# Nanobody mutations against a DUF302 protein

The target is a DUF302 domain-containing protein from Brachymonas.

Target sequence: MPLPSYALTVELQRPLSAALADVRQALEAEGLQILHVVELQEGLMPQAPAQQLLALWAPPLADAMQAEPQLGALLPLGAYVVAVAPNHTHVALQDPMLLAAQTRNREVHKACKTLYVSLRRVVDRLMLGPPITF

Starting nanobody, numbered sequentially along the chain: QVQLQESGGGLVQPGGSLRLSCAASGSTLSSYWVGWYRQDPGKGRELVALISAEGNTRYAGSVKGRFTISRDNAKNTVYLEMSSLKPEDTAVYYCNALRLDDDLDLEDFWGQGTQVTVSS

Backbone model:
Amino acid sequence: MPLPSYALTVELQRPLSAALADVRQALEAEGLQILHVVELQEGLMPQAPAQQLLALWAPPLADAMQAEPQLGALLPLGAYVVAVAPNHTHVALQDPMLLAAQTRNREVHKACKTLYVSLRRVVDRLMLGPPITF
Amino acid sequence: QVQLQESGGGLVQPGGSLRLSCAASGSTLSSYWVGWYRQDPGKGRELVALISAEGNTRYAGSVKGRFTISRDNAKNTVYLEMSSLKPEDTAVYYCNALRLDDDLDLEDFWGQGTQVTVSS
Repeated sequence: MPLPSYALTVELQRPLSAALADVRQALEAEGLQILHVVELQEGLMPQAPAQQLLALWAPPLADAMQAEPQLGALLPLGAYVVAVAPNHTHVALQDPMLLAAQTRNREVHKACKTLYVSLRRVVDRLMLGPPITF
Repeated sequence: QVQLQESGGGLVQPGGSLRLSCAASGSTLSSYWVGWYRQDPGKGRELVALISAEGNTRYAGSVKGRFTISRDNAKNTVYLEMSSLKPEDTAVYYCNALRLDDDLDLEDFWGQGTQVTVSS
């Protein structure tokens, strides 16, 4: 039986800076915004690897928060991008279906399902290359 | 519920060709995003080809120019035509069908897999 997952993940065979550019491009292509980049200074996480924490936003989240304001305690959606080796970057995007599992609110479920499809497409873009044009 | 059945795997020599099929029952695939993934034992699944509901295709760099994904709505089947096969293409191949319908049903289905082995 597979364990529940709280993240959609992908391993990229490229340095952190190139992986971040690809992540930003894929997010924008699927209608997500990076609201904020959290820099973890050395004093906040000693011996931290090269990394970025990203705060993500998409329009369906506004509807969800209006329908269930306390959902804001679990938002914005997070992403974590970290170098595991010089040419190997790990990408983790928060799985919005875990938010859906916390409530019976139908508007929250709708928003989370829409976001899941968008984030799945982001992961697919990162795993694949650009579309083939003939 | 949609059930997906992969077929067409087998043993083939390097440079050979195979055609995998992902046949659906229970609902049509015409409105689904369908992907072919492959997996070595103990490793994660790698997406190798994707066809959107609109018919747009995308491929992993490792298979570009050698694999072709296509959809036949009349047969409710998605194909992966593989040519110029290499030993590194050896894996279990899975199809995945993904759709969000207007009634808020998230549909994310996987087949059971078909083995492809490329060996002398």

Structures and binding outcomes here are in silico predictions, reflecting a model's assessment of the interface rather than any measurement.

## The CDR3 and CDR2 loops

What does p.Leu104Phe, an aromatic substitution in the binder's CDR3, do to the complex?

Prediction: The variant ranks better and becomes the baseline, the design to beat. Like the leucine, Phe104 rests against target Lys110 and makes a backbone hydrogen bond to target Lys113. The partners are unchanged, though the ring may cover more of Lys110's hydrocarbon stem.

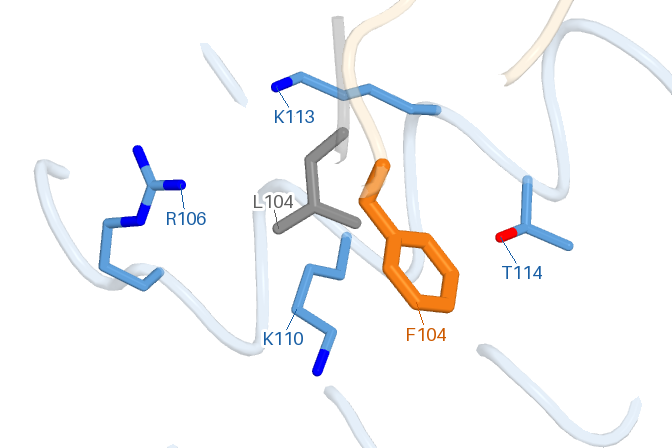
The p.Leu104Phe site, with the old side chain gray, the new one orange and target Arg106, Lys110, Lys113 and Thr114 blue. Each close-up shows one of several predicted models, with close polar atoms joined by dashes; the discussion ignores those that don't recur across predictions.

How does p.Arg58Ser in CDR2 fare?

Prediction: It is expected to stabilize the complex and joins the baseline. Binder Arg58 contacts target Pro131 and hydrogen-bonds to the Gly129 backbone, but lies near the target's positive Arg125. Serine only grazes target Leu128 and Phe134, so relief from charge repulsion may outweigh the lost contacts.

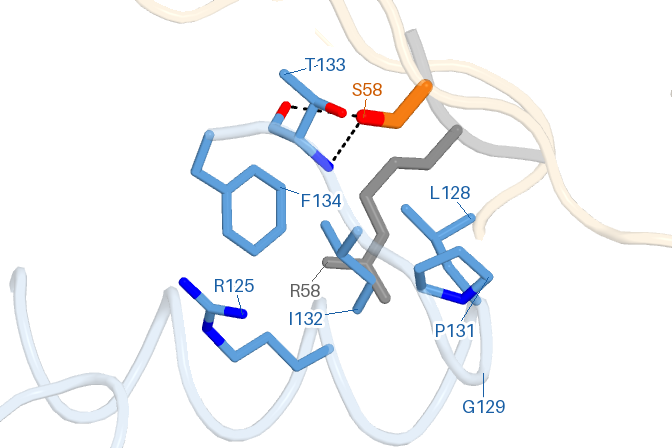
Mutation p.Arg58Ser with target Arg125, Leu128, Gly129, Pro131 and Phe134.

What follows from p.Leu100Ile, which moves a side-chain branch in CDR3?

Prediction: The variant ranks far worse and is dropped. Binder Leu100 touches target Lys113, Thr114 and Val117, whereas isoleucine misses Val117. A hydrogen bond from framework Tyr37 to target Asp124 also disappears. Shape appears to matter here as well as hydrophobicity.

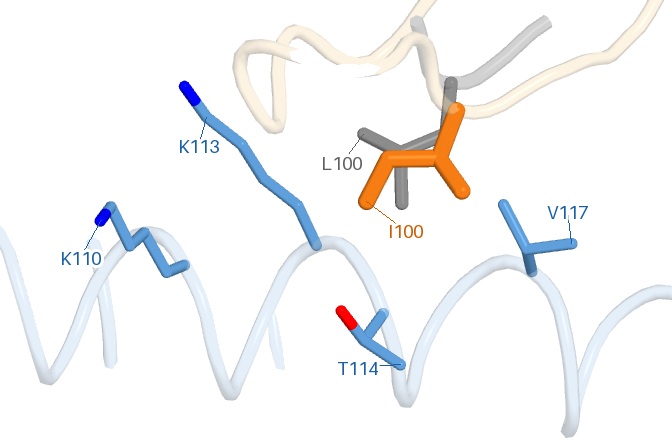
Mutation p.Leu100Ile with target Lys110, Lys113, Thr114 and Val117.

What if p.Asn56Ile makes a polar CDR2 position hydrophobic?

Prediction: The mutation is predicted to destabilize the complex, so Asn56 stays. Neither side chain touches the target consistently, and the contacts do not explain the result.

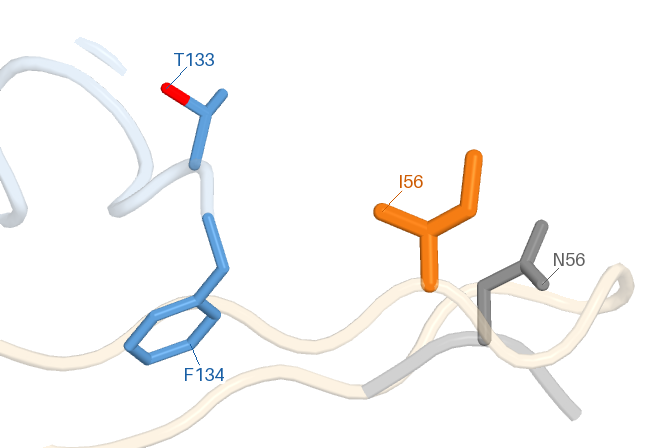
Mutation p.Asn56Ile with target Thr133 and Phe134.

How do p.Ser58Val in CDR2 and p.Leu100Asp in CDR3 do together?

Prediction: They rank far worse, and the baseline stands. The model cannot place this variant reliably. Aspartate may be a poor substitute for leucine's nonpolar contact with target Val117, but its effect cannot be separated from that of binder Val58.

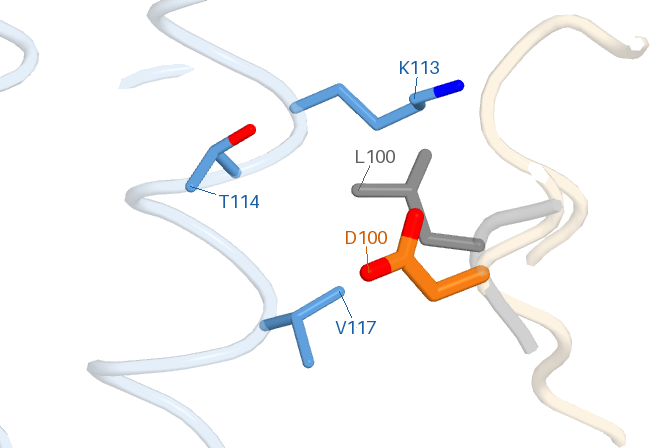
Mutation p.Leu100Asp with target Lys113, Thr114 and Val117.

What comes of pairing p.Leu50Ile in CDR2 with p.Asp105Gly in CDR3?

Prediction: The pair ranks worse and is set aside. Binder Leu50 brushes target Asp124 and Leu128, while Ile50 sits more firmly against Leu128, and binder Trp33 gains a hydrogen bond to Asp124. These gains do not explain the decline. Position 105 has no stable contact either way, though glycine might loosen the loop.

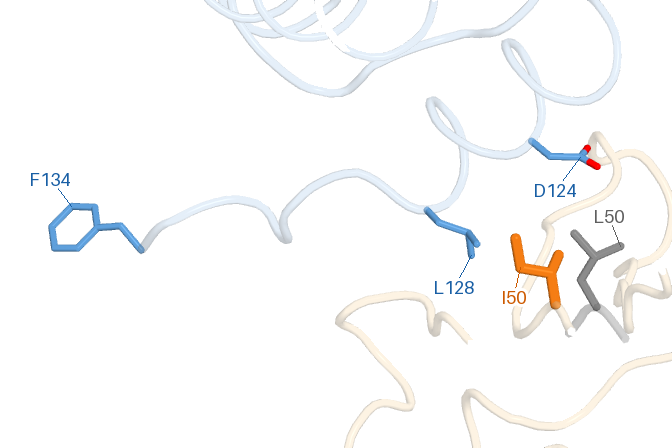
Mutation p.Leu50Ile with target Asp124, Leu128 and Phe134.

## CDR3 and the target's helices

What is the effect of p.Leu106Pro in CDR3?

Prediction: It is expected to destabilize the complex greatly, so leucine stays. Binder Leu106 nestles against target Met97, Lys113 and Tyr116, while the variant has no dependable placement. Proline probably gives up that hydrophobic fit and may also distort the backbone.

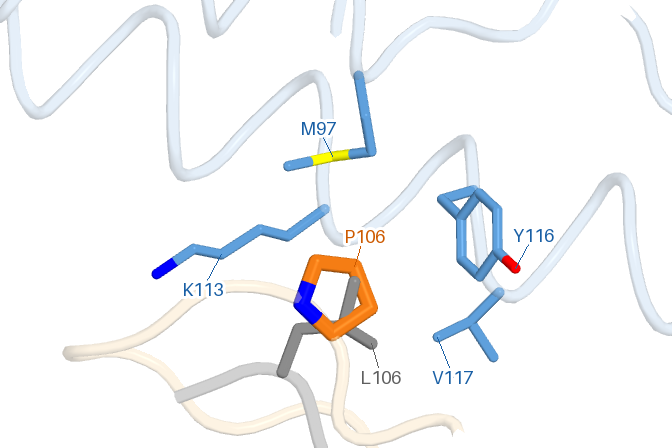
Mutation p.Leu106Pro with target Met97, Lys113, Tyr116 and Val117.

How does the complex respond to two new acids, p.Ser58Asp in CDR2 and p.Asn96Asp in CDR3?

Prediction: The variant ranks far worse, and neither is kept. Binder Asp96 replaces a hydrogen bond to target Arg120 with a salt bridge, and Asp58 lies more closely against target Leu128 than serine does. Stripping water from either charge might cost more than the contacts repay, but neither mutation is tested alone.

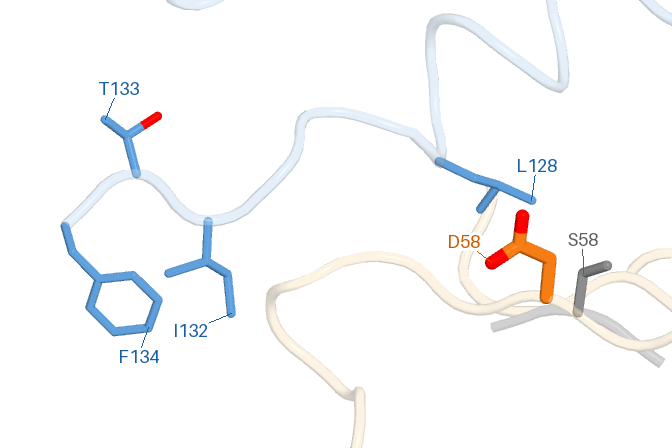
Mutation p.Ser58Asp with target Leu128, Ile132, Thr133 and Phe134.

What happens with p.Phe104His and p.Asp108Pro, both in CDR3?

Prediction: Strong destabilization is predicted, leaving the baseline unchanged. The variant's position on the target is uncertain. Proline cannot reproduce binder Asp108's hydrogen bond to target Tyr116 or its salt bridge with Arg120, and histidine offers target Lys110 a more polar ring. Either change could contribute.

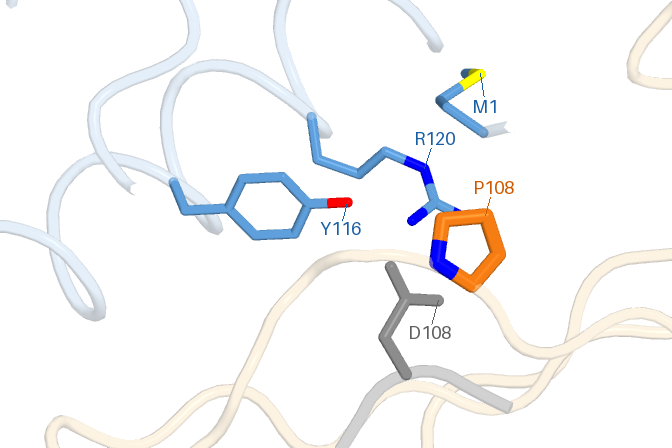
Mutation p.Asp108Pro, with the variant laid onto the earlier design's pose beside target Met1, Tyr116 and Arg120.

Where does p.Leu106Phe, a larger hydrophobic side chain in CDR3, rank?

Prediction: It ranks far worse and is discarded. No trustworthy arrangement of the complex emerges. The space leucine occupies between target Met97, Lys113 and Tyr116 may be poorly shaped for a rigid ring.

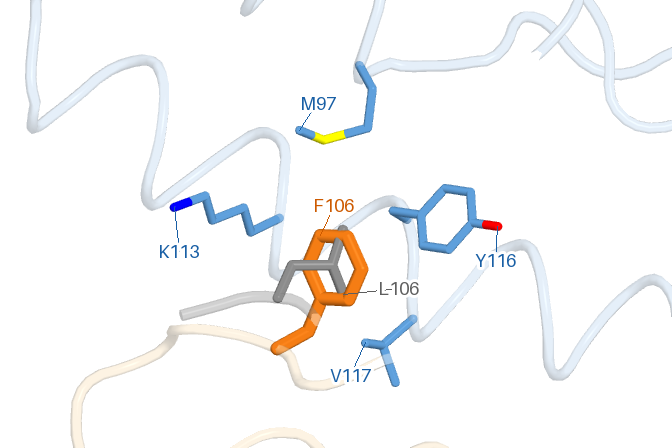
Mutation p.Leu106Phe with target Met97, Lys113, Tyr116 and Val117.

## Across CDR1, CDR2 and CDR3

What do p.Trp33Arg in CDR1 and p.Asp102Ser in CDR3 do together?

Prediction: They are predicted to stabilize the complex, and both enter the baseline. Binder Trp33 leans on target Arg121, whereas Arg33 forms a salt bridge with target Asp124, despite lying near the positive Arg120. Neither residue at binder position 102 holds a contact. The bridge is a plausible cause, but the gain belongs to the pair.

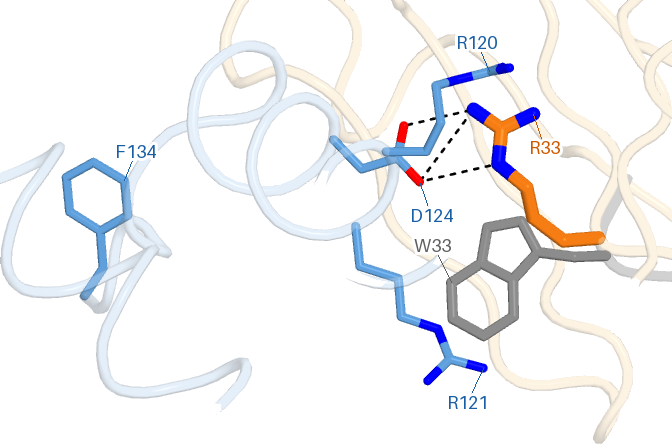
Mutation p.Trp33Arg with target Arg120, Arg121, Asp124 and Phe134.

How does p.Ser58Arg in CDR2 fare alongside p.Leu106Gly in CDR3?

Prediction: The variant ranks far worse and is not adopted. Binder Arg58 touches target Leu128 and Ile132 and hydrogen-bonds to the backbone of Leu128 and Pro130. Gly106, however, loses target Met97 and Tyr116 and only skims Lys113 and Val117. The binder shifts: its Asp108 settles against Tyr116, but Leu100 and the Phe104 backbone let go of Lys113. A loosened CDR3 may outweigh the new contacts.

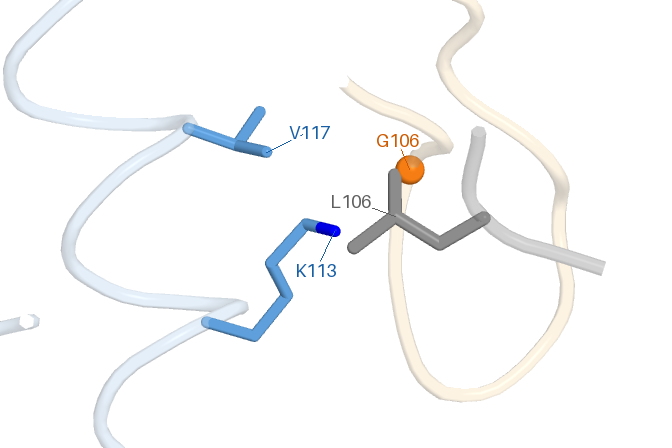
Mutation p.Leu106Gly with target Lys113 and Val117, the old binder laid onto the new pose.

What about two neutral polar residues in CDR3, p.Leu106Asn and p.Asp108Thr?

Prediction: The modelled complex is much less stable, so the baseline holds. Binder Asn106 keeps target Lys113 and Tyr116 but loses Met97, while Thr108 retains neither of aspartate's interactions. The binder moves, and its Asn96, Leu100 and Phe104 lose their contacts with target Arg120, Lys113 and Lys110, respectively. The replaced pair seems to help position the whole loop.

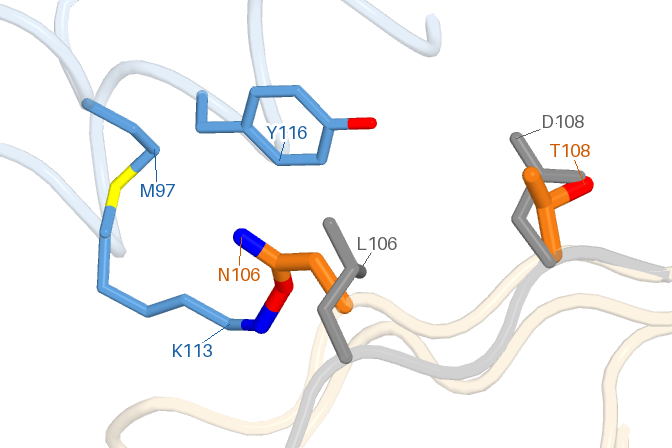
Mutations p.Leu106Asn and p.Asp108Thr with target Met97, Lys113 and Tyr116, the old binder laid onto the new pose.

What results when p.Asp105Asn and p.Glu107Phe remove two acids from CDR3?

Prediction: The variant ranks better and becomes the baseline. Neither position has a lasting target contact before or after, so the contacts offer no explanation. Less repulsion within this acidic loop might favor its bound shape.

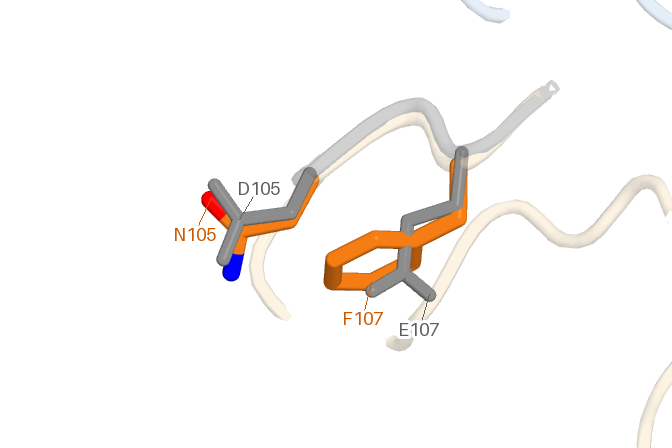
Mutations p.Asp105Asn and p.Glu107Phe, with no target residue close enough to be drawn.

How do p.Arg33Gln in CDR1 and p.Leu106Phe in CDR3 compare with that baseline?

Prediction: Together they rank far worse and are dropped. The model finds no reliable placement. Neutral glutamine cannot form the salt bridge with target Asp124, but since Phe106 already ranks far worse alone, glutamine's share is unknown.

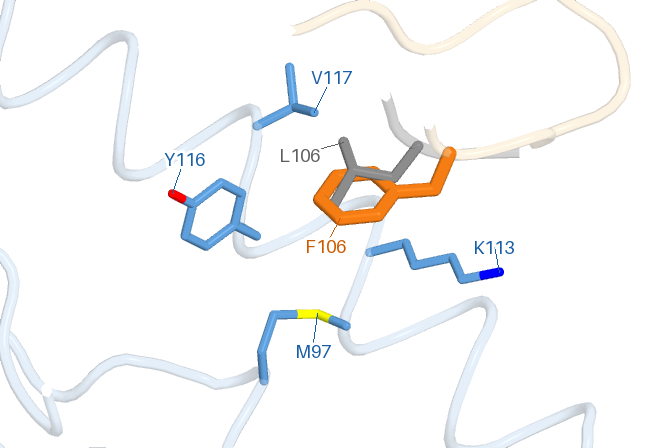
Mutation p.Leu106Phe beside target Met97, Lys113, Tyr116 and Val117.

## The whole interface

The best design carries p.Trp33Arg, p.Arg58Ser, p.Asp102Ser, p.Leu104Phe, p.Asp105Asn and p.Glu107Phe. It ranks far better than the starting nanobody, and its interface is predicted with confidence.

Final sequence: QVQLQESGGGLVQPGGSLRLSCAASGSTLSSYRVGWYRQDPGKGRELVALISAEGNTSYAGSVKGRFTISRDNAKNTVYLEMSSLKPEDTAVYYCNALRLDSDFNLFDFWGQGTQVTVSS

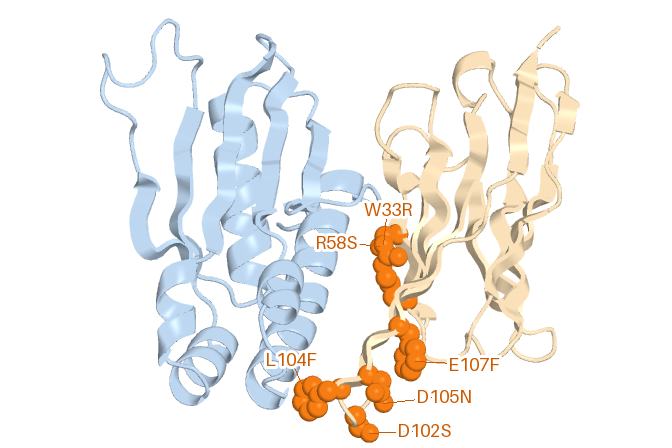
The final complex, with the target pale blue, the binder pale orange and side chains that differ from the start as orange spheres.

The predictions favor a CDR3 that lays well-fitted hydrophobic side chains along the target's helices: Leu106 against Met97, Lys113 and Tyr116, Leu100 against Lys113 and Val117, and Phe104 against Lys110. Binder Leu47, in the framework, and Leu50 extend this surface to target Leu128.

Polar contacts complete the predicted interface. Binder Asn96 and Asp108 engage target Arg120, with binder Leu98 alongside, and Asp108 also reaches target Tyr116. Binder Arg33, favored together with Ser102, pairs with target Asp124. At the margins, the predictions prefer a small, neutral serine at binder position 58 and the uncharged pair Asn105 and Phe107.

The clearest changes to avoid are isoleucine at binder position 100 and replacement of Leu106, where every variant tried ranks far worse. Isoleucine at 56 is also disfavored. Replacing Asp108 or adding acids at 58, 96 or 100 looks costly too, although that evidence comes only from paired mutations.